Binder edits against ribosomal RNA large subunit methyltransferase H

The binder covers a mostly helical surface of ribosomal RNA large subunit methyltransferase H from Brevibacillus. Two helical stretches and their neighboring loops form the site, which mixes nonpolar side chains with charged ones. The structures are computed, and every verdict on binding comes from a prediction rather than a measurement.

Target sequence: MEMTVLTVGKMKDQSLRAGIEAYSNRLSVFCKMQIIEIPEEQLSDKMQAADIEKRRNDEGERILSHLTPEHYVMALSMKGRLWTPKRLSNEMERLSAKGQSQIAFVIAGALGLSEAVLDRSNEQLTISQKVFPHQLARLVLLERVYRAFQLSLGESI

Starting 65-residue minibinder: MSLEELFFEFIRYFIDYAEEQDDGSVEEVFKEFKILLKLFIKFVKKNGGGFDAEDFKAAFKESVQ

Predicted starting complex, target first:
Amino acid sequence: MEMTVLTVGKMKDQSLRAGIEAYSNRLSVFCKMQIIEIPEEQLSDKMQAADIEKRRNDEGERILSHLTPEHYVMALSMKGRLWTPKRLSNEMERLSAKGQSQIAFVIAGALGLSEAVLDRSNEQLTISQKVFPHQLARLVLLERVYRAFQLSLGESI
Amino acid sequence: MSLEELFFEFIRYFIDYAEEQDDGSVEEVFKEFKILLKLFIKFVKKNGGGFDAEDFKAAFKESVQ
């Protein structure tokens, strides 16, 4: 199982980066883990709605450039359904049983996800009912994925 | 408990704690988490791994109230 996390924006906080790195290393025991940081578009007070939409689409194209037809794409969206660690565990097991070996999680930046990215996605989900700052969202995702693996191994092994 | 295990327990505790708070409080909890995480890392390096996870969790909880 390969897991790729596509996240918009760089993690500048060294403490959070340490936490993310630690989770990524711990997850590497269960799967091939990769985190890709997509450059974030700059916003300014002068931008109108059309300018913002164009930048959202440009971010979306950069995200899509990292995806292949083999990826099962999970887009993190507050409009998505809440996936508990147990549900995530069950879905990862089901995908693995079908021979789906490549999962991609997509975390938006401040602009949100483009329609092209959402149209490419196989699922839209949220991992918490709380709105976390985007820098924290990737740490929360990794913790949820790790918890999902713990549930799977505690029951499958 | 190893230092690695303490680190992951702290992060999991923080995420669970943040999810129990009102939406307006999440940014404050996140701000305090970053401070405590920096202190945790420094403390572990200074003490060669001797650290009580319950003491650290209590300090975090107190700092965000």

Edits always name binder residues, and the contact partners given for them belong to the target. Each design is built on the baseline, the best design so far, and compared with it.

The first design is F8W+E19V. Binder F8 lies against target A22, Y23 and R26, while E19 hydrogen bonds to S128, touches K130 and F132, and forms a salt bridge with R144. Predicted affinity falls. The complex cannot be modelled reliably, so lost polar contacts and the bulk of tryptophan are only possible causes.

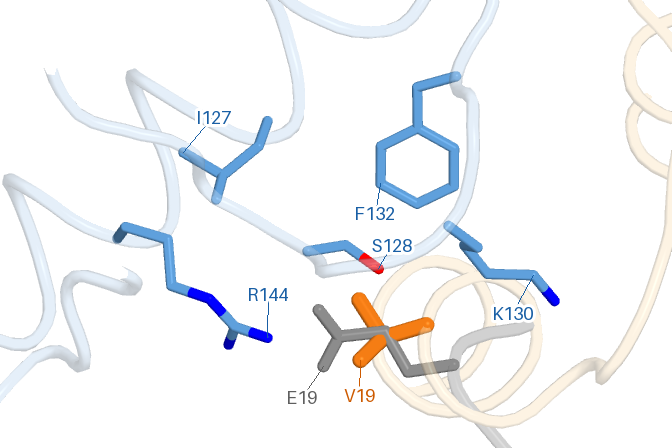
E19V near target S128, K130, F132 and R144, with the old side chain gray, the new one orange and target residues blue. Each close-up shows one of several predicted models, with close polar atoms joined by dashes; some don't hold up in repeat predictions, and the text doesn't count them.

F8L+G24V changes the same phenylalanine and a loop glycine with no steady contact. Predicted binding is improved, making this the baseline. L8 keeps all three partners and adds a backbone hydrogen bond to Y23, while V24 grazes K130. Leucine may fit more easily, though the pair shares the credit.

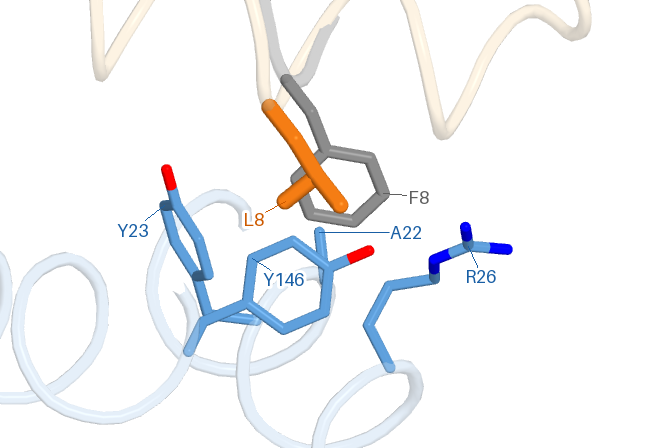
F8L with target A22, Y23, R26 and Y146.

V29M+K34H edits the second helix, where V29 has no steady partner and K34 forms a salt bridge with target D13. The calculation favors it, and both edits stay. M29 reaches K130, F132, P133 and L136, and H34 hydrogen bonds to D13. The longer methionine plausibly covers nonpolar surface that valine cannot reach.

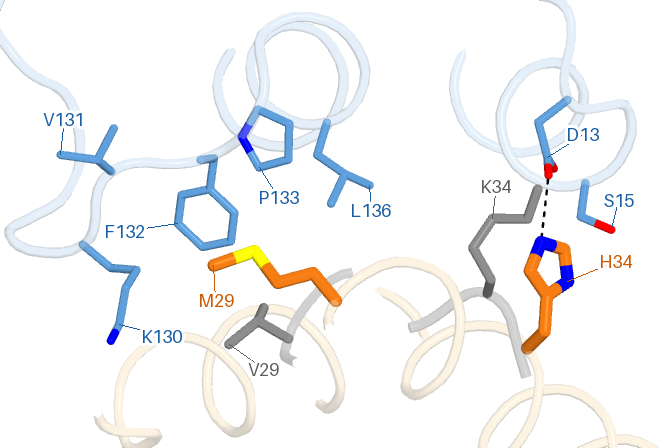
V29M and K34H with target D13, K130, F132, P133 and L136.

R12S replaces a first-helix arginine that pairs with target E143 and hydrogen bonds to Q150, close to the like charge of R147. Predicted affinity falls. Serine still hydrogen bonds to E143, but the salt bridge and the Q150 contact are gone, suggesting that arginine's reach and charge outweigh any repulsion.

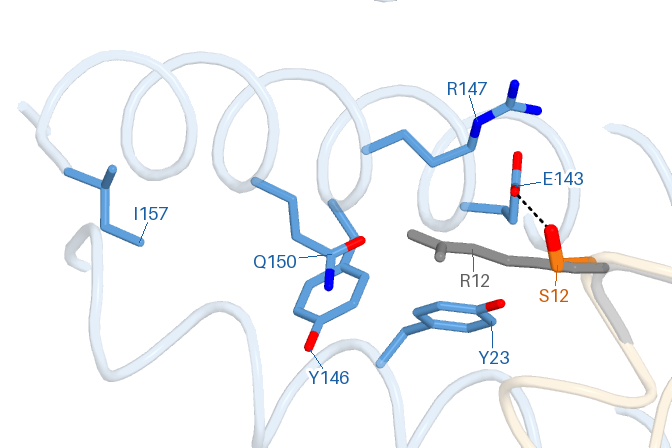
R12S with target E143, R147 and Q150.

In E5D+D22S+V26A, binder E5 forms a salt bridge with target R26, D22 brushes K130, and V26 rests on P133. The combination is predicted to stabilize the complex and becomes the baseline. All three contacts persist, and binder E4, F14 and F30 pick up R26, L136 and P133, respectively. Shorter side chains may let the helices settle differently.

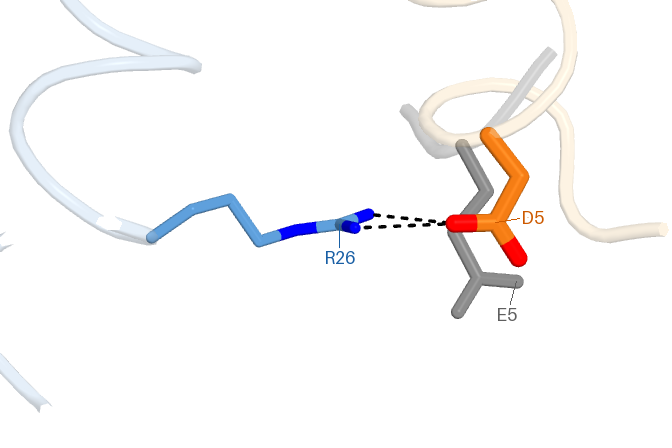
E5D with target R26.

A26Q lengthens the alanine resting on target P133. Predicted binding is reduced. Glutamine adds F132, but binder M29 loses L136, so the extra contact may come at a neighbor's expense.

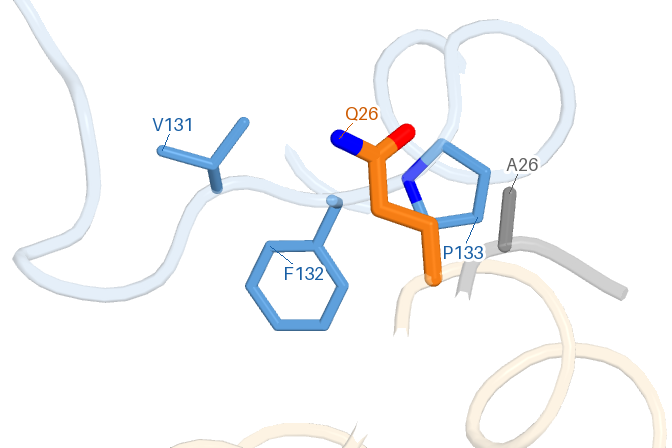
A26Q with target V131, F132 and P133.

F7S+R12I replaces the ring lying over target A18 and G19, along with the arginine serving E143 and Q150. Predicted affinity falls sharply, and no trustworthy arrangement emerges. Losing both a nonpolar cover and a salt bridge is a likely cause, though their shares are unknown.

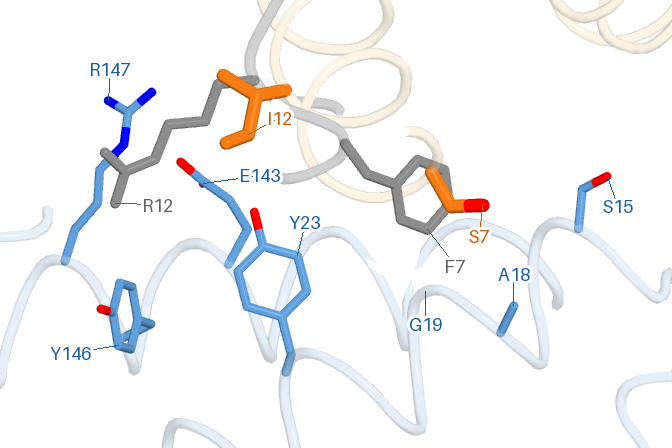
R12I and F7S with target A18, G19, E143 and R147.

F14M+A26Q+L37V changes residues that touch target L136, P133 and, faintly, S15. The calculation disfavors it. M14 has no steady contact, Q26 meets F132 and P133, and V37 meets S15 and L16. The lost ring may matter, but A26Q already carries a penalty alone.

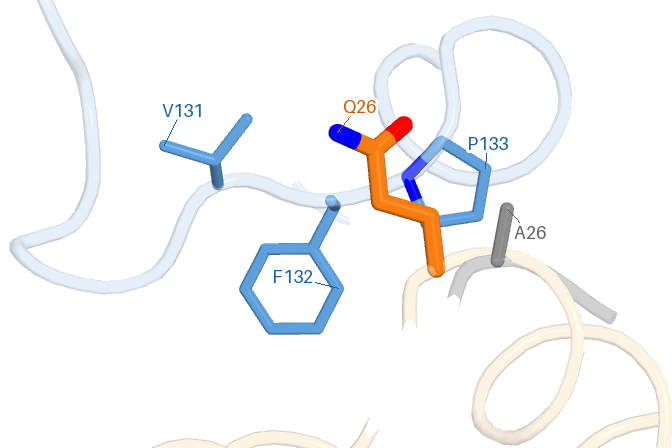
A26Q beside target V131, F132 and P133.

In A18V+A26Q+F30M, binder A18 touches target F132, A26 touches P133, and F30 spans L16, P133, Q135 and L136. Predicted binding is essentially unchanged, so the baseline stands. V18 adds K130 and Q26 adds V131 and F132, while M30 keeps only P133 and L136. Gains and losses may cancel.

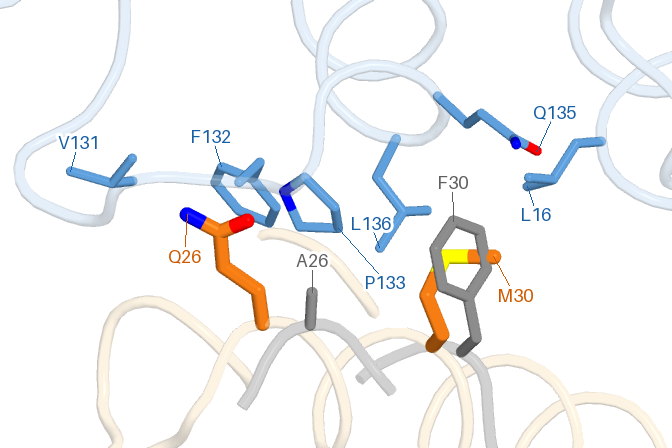
F30M and A26Q with target L16, V131, F132, P133 and L136.

E19N+A26S alters the glutamate linking target S128 and R144, plus the alanine on P133. Predicted binding is greatly reduced. N19 retains S128 and F132 but loses R144 and K130, while S26 stays on P133. The missing salt bridge is the likeliest cause, since asparagine is shorter and neutral.

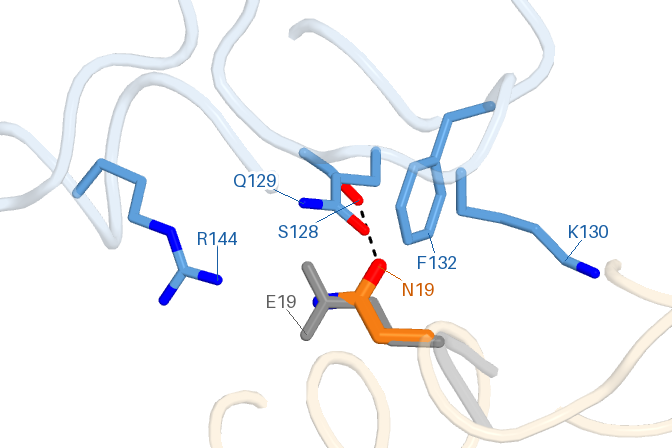
E19N with target S128, K130, F132 and R144.

S22E+A26Q+I35Q involves a loop serine grazing target K130, the alanine on P133, and an isoleucine with no steady partner. It is predicted to destabilize the complex. The new residues gain no partners, and binder E19 loses K130. The contacts explain little, though A26Q may contribute again.

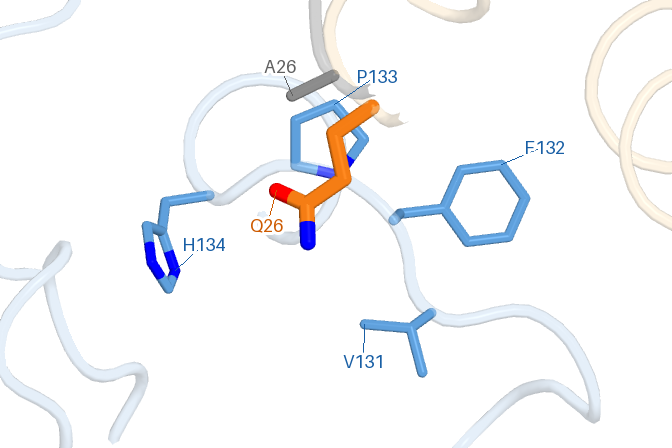
A26Q with target V131, F132, P133 and H134.

D5E+A18S changes the aspartate paired with target R26 and the alanine against F132. Predicted affinity holds about level, and neither edit is kept. Both contacts survive, suggesting that either acid can serve R26.

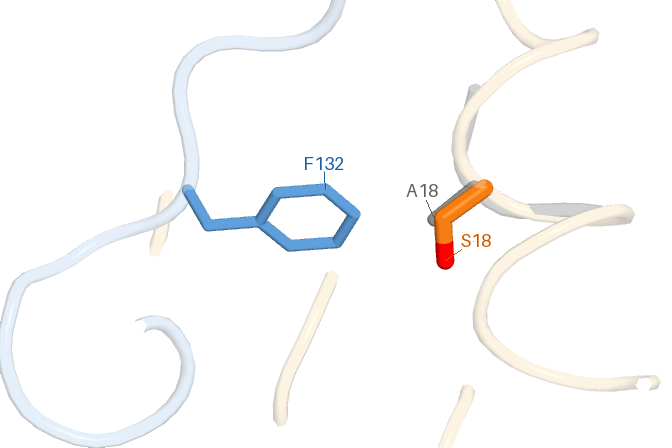
A18S with target F132.

I15T+F30H replaces an isoleucine against target V140 and E143 and the ring spanning L16, P133, Q135 and L136. The calculation strongly disfavors it. T15 keeps its partners and hydrogen bonds to R144, but H30 trades all of its own for a hydrogen bond to D13. These polar bonds probably cannot repay the lost nonpolar burial.

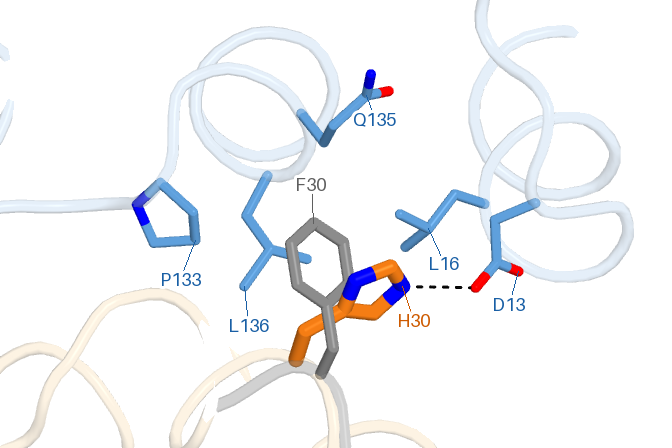
F30H with target D13, L16, P133, Q135 and L136.

L37V shortens a second-helix leucine that only skims target S15. Predicted affinity rises, and the edit joins the baseline. V37 sits more firmly against S15, binder F33 also reaches it, and binder D16 regains a salt bridge with R147. The smaller side chain may let this helix approach more closely.

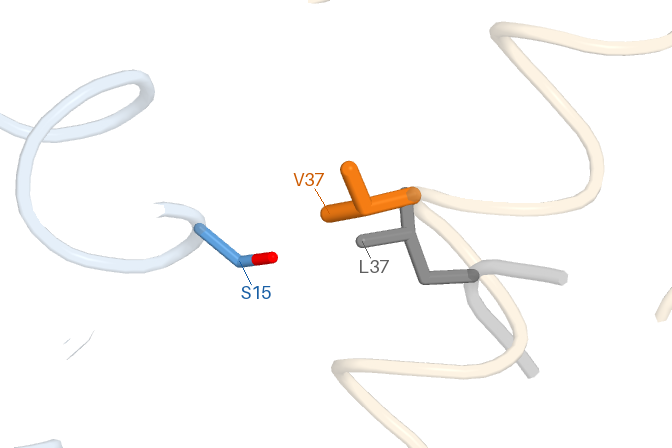
L37V with target S15.

E4D+E19I changes the glutamates paired with target R26 and R144, respectively. Predicted binding is reduced. D4 hardly reaches R26, and I19 touches S128 and F132 without polar bonds. Binder D16 picks up R144, but that apparently does not make up for the two lost salt bridges.

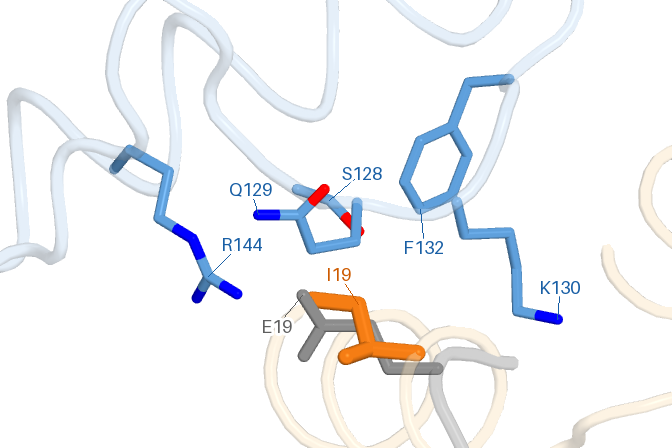
E19I with target S128, K130, F132 and R144.

A18V+A26Q+F30M returns on the baseline containing V37, with the old residues again on target F132, P133 and the patch around L16 and L136. This time it is predicted to stabilize the complex, and all three edits carry forward. V18 touches F132, Q26 hydrogen bonds to the V131 backbone while contacting F132 and P133, and M30 holds L16, P133 and L136. The hydrogen bond and the L16 contact were absent in the earlier attempt, so V37 may shift the helix enough to allow them.

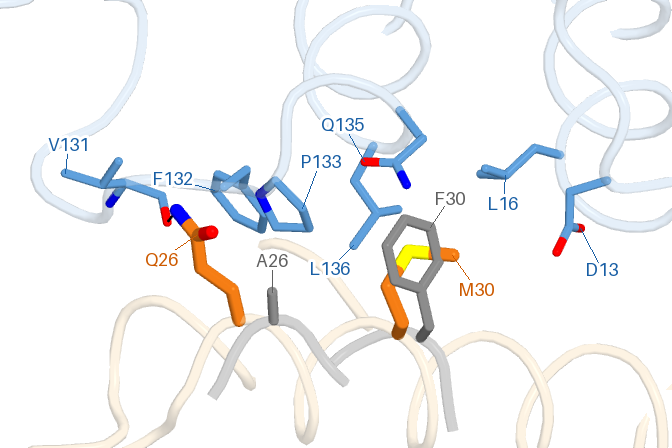
F30M and A26Q with target L16, V131, F132, P133 and L136.

R12K+Q26E+M29L changes the arginine at target E143 and Q150, the glutamine bonded to V131, and the methionine on F132 and P133. Predicted affinity falls steeply. K12 loses E143 and Q150 yet remains beside positive R147, while E26 and L29 retain only P133. Positive charge alone seems insufficient at position 12, though any of these losses could contribute.

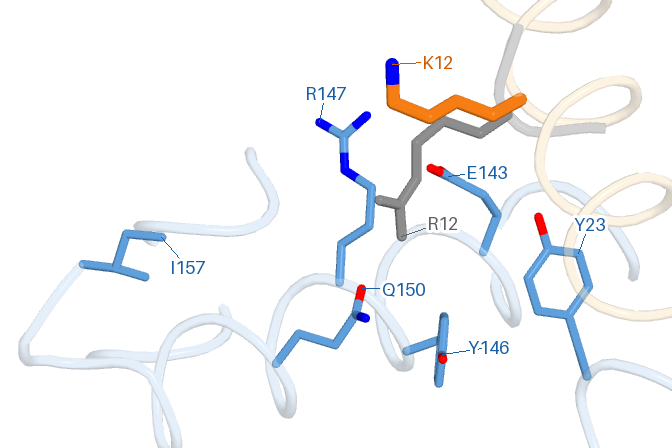
R12K with target E143, R147 and Q150.

L8F+F14W+Q26A replaces the leucine against target A22, Y23 and R26, the ring on L136, and the glutamine bonded to V131. Predicted binding shows no clear change, so the baseline remains. F8 adds Y146 and W14 adds F132, but the hydrogen bonds to Y23 and V131 disappear. Extra aromatic contact may offset those losses.

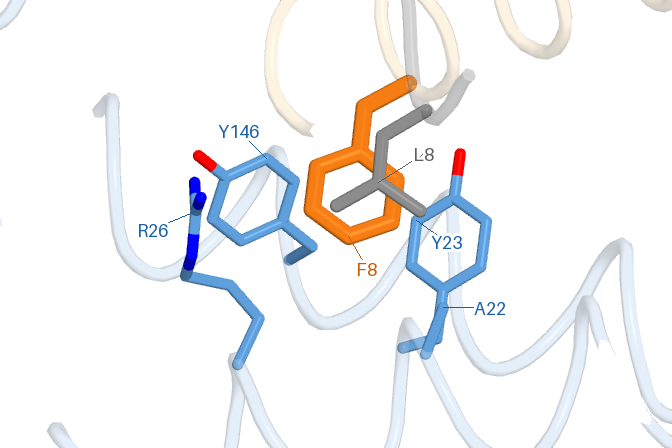
L8F with target A22, Y23, R26 and Y146.

The best design overall is the one made by adding A18V+A26Q+F30M after L37V. Relative to the start it carries E5D+F8L+A18V+D22S+G24V+V26Q+V29M+F30M+K34H+L37V. Its predicted binding is greatly improved, and its interface is modelled with confidence.

Final sequence: MSLEDLFLEFIRYFIDYVEEQSDVSQEEMMKEFHILVKLFIKFVKKNGGGFDAEDFKAAFKESVQ

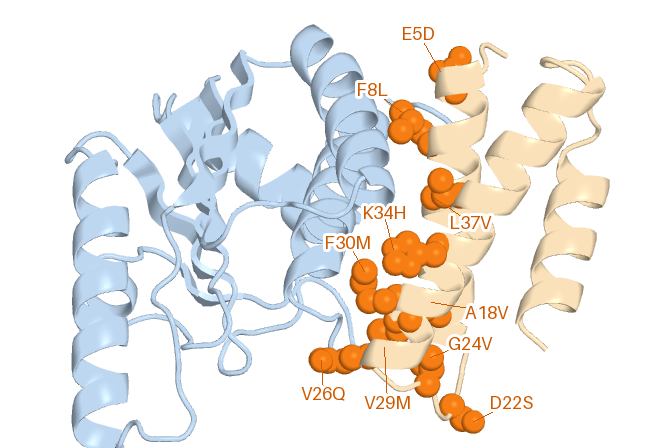
The whole final complex, with the target pale blue, the binder pale orange and side chains that differ from the start as orange spheres.

For this target, the predictions favor a nonpolar center with well-placed polar groups around it. Binder F7, L8, I11, F14 and I15 cover target A18, G19, A22, Y23, L136, L139 and V140. Binder V18, M29, M30 and F33 cover F132, P133, L136 and L16, and a compact valine at position 37 suits target S15.

At the edges, the calculation favors arginine at binder position 12 for target E143 and Q150, and glutamate at 19 for S128 and R144. Binder E4 and D5 meet target R26, D16 meets R147, and H34 meets D13. Glutamine at 26 appears useful only in a setting where it can bond to the V131 backbone.

The changes to avoid, as far as the predictions go, are replacing binder R12 or E19 and putting polar residues at 7, 15 or 30, although all but R12S were tried only alongside other edits. Extra contacts alone do not guarantee better predicted binding, and a combination that makes no difference on one baseline can be favored on another.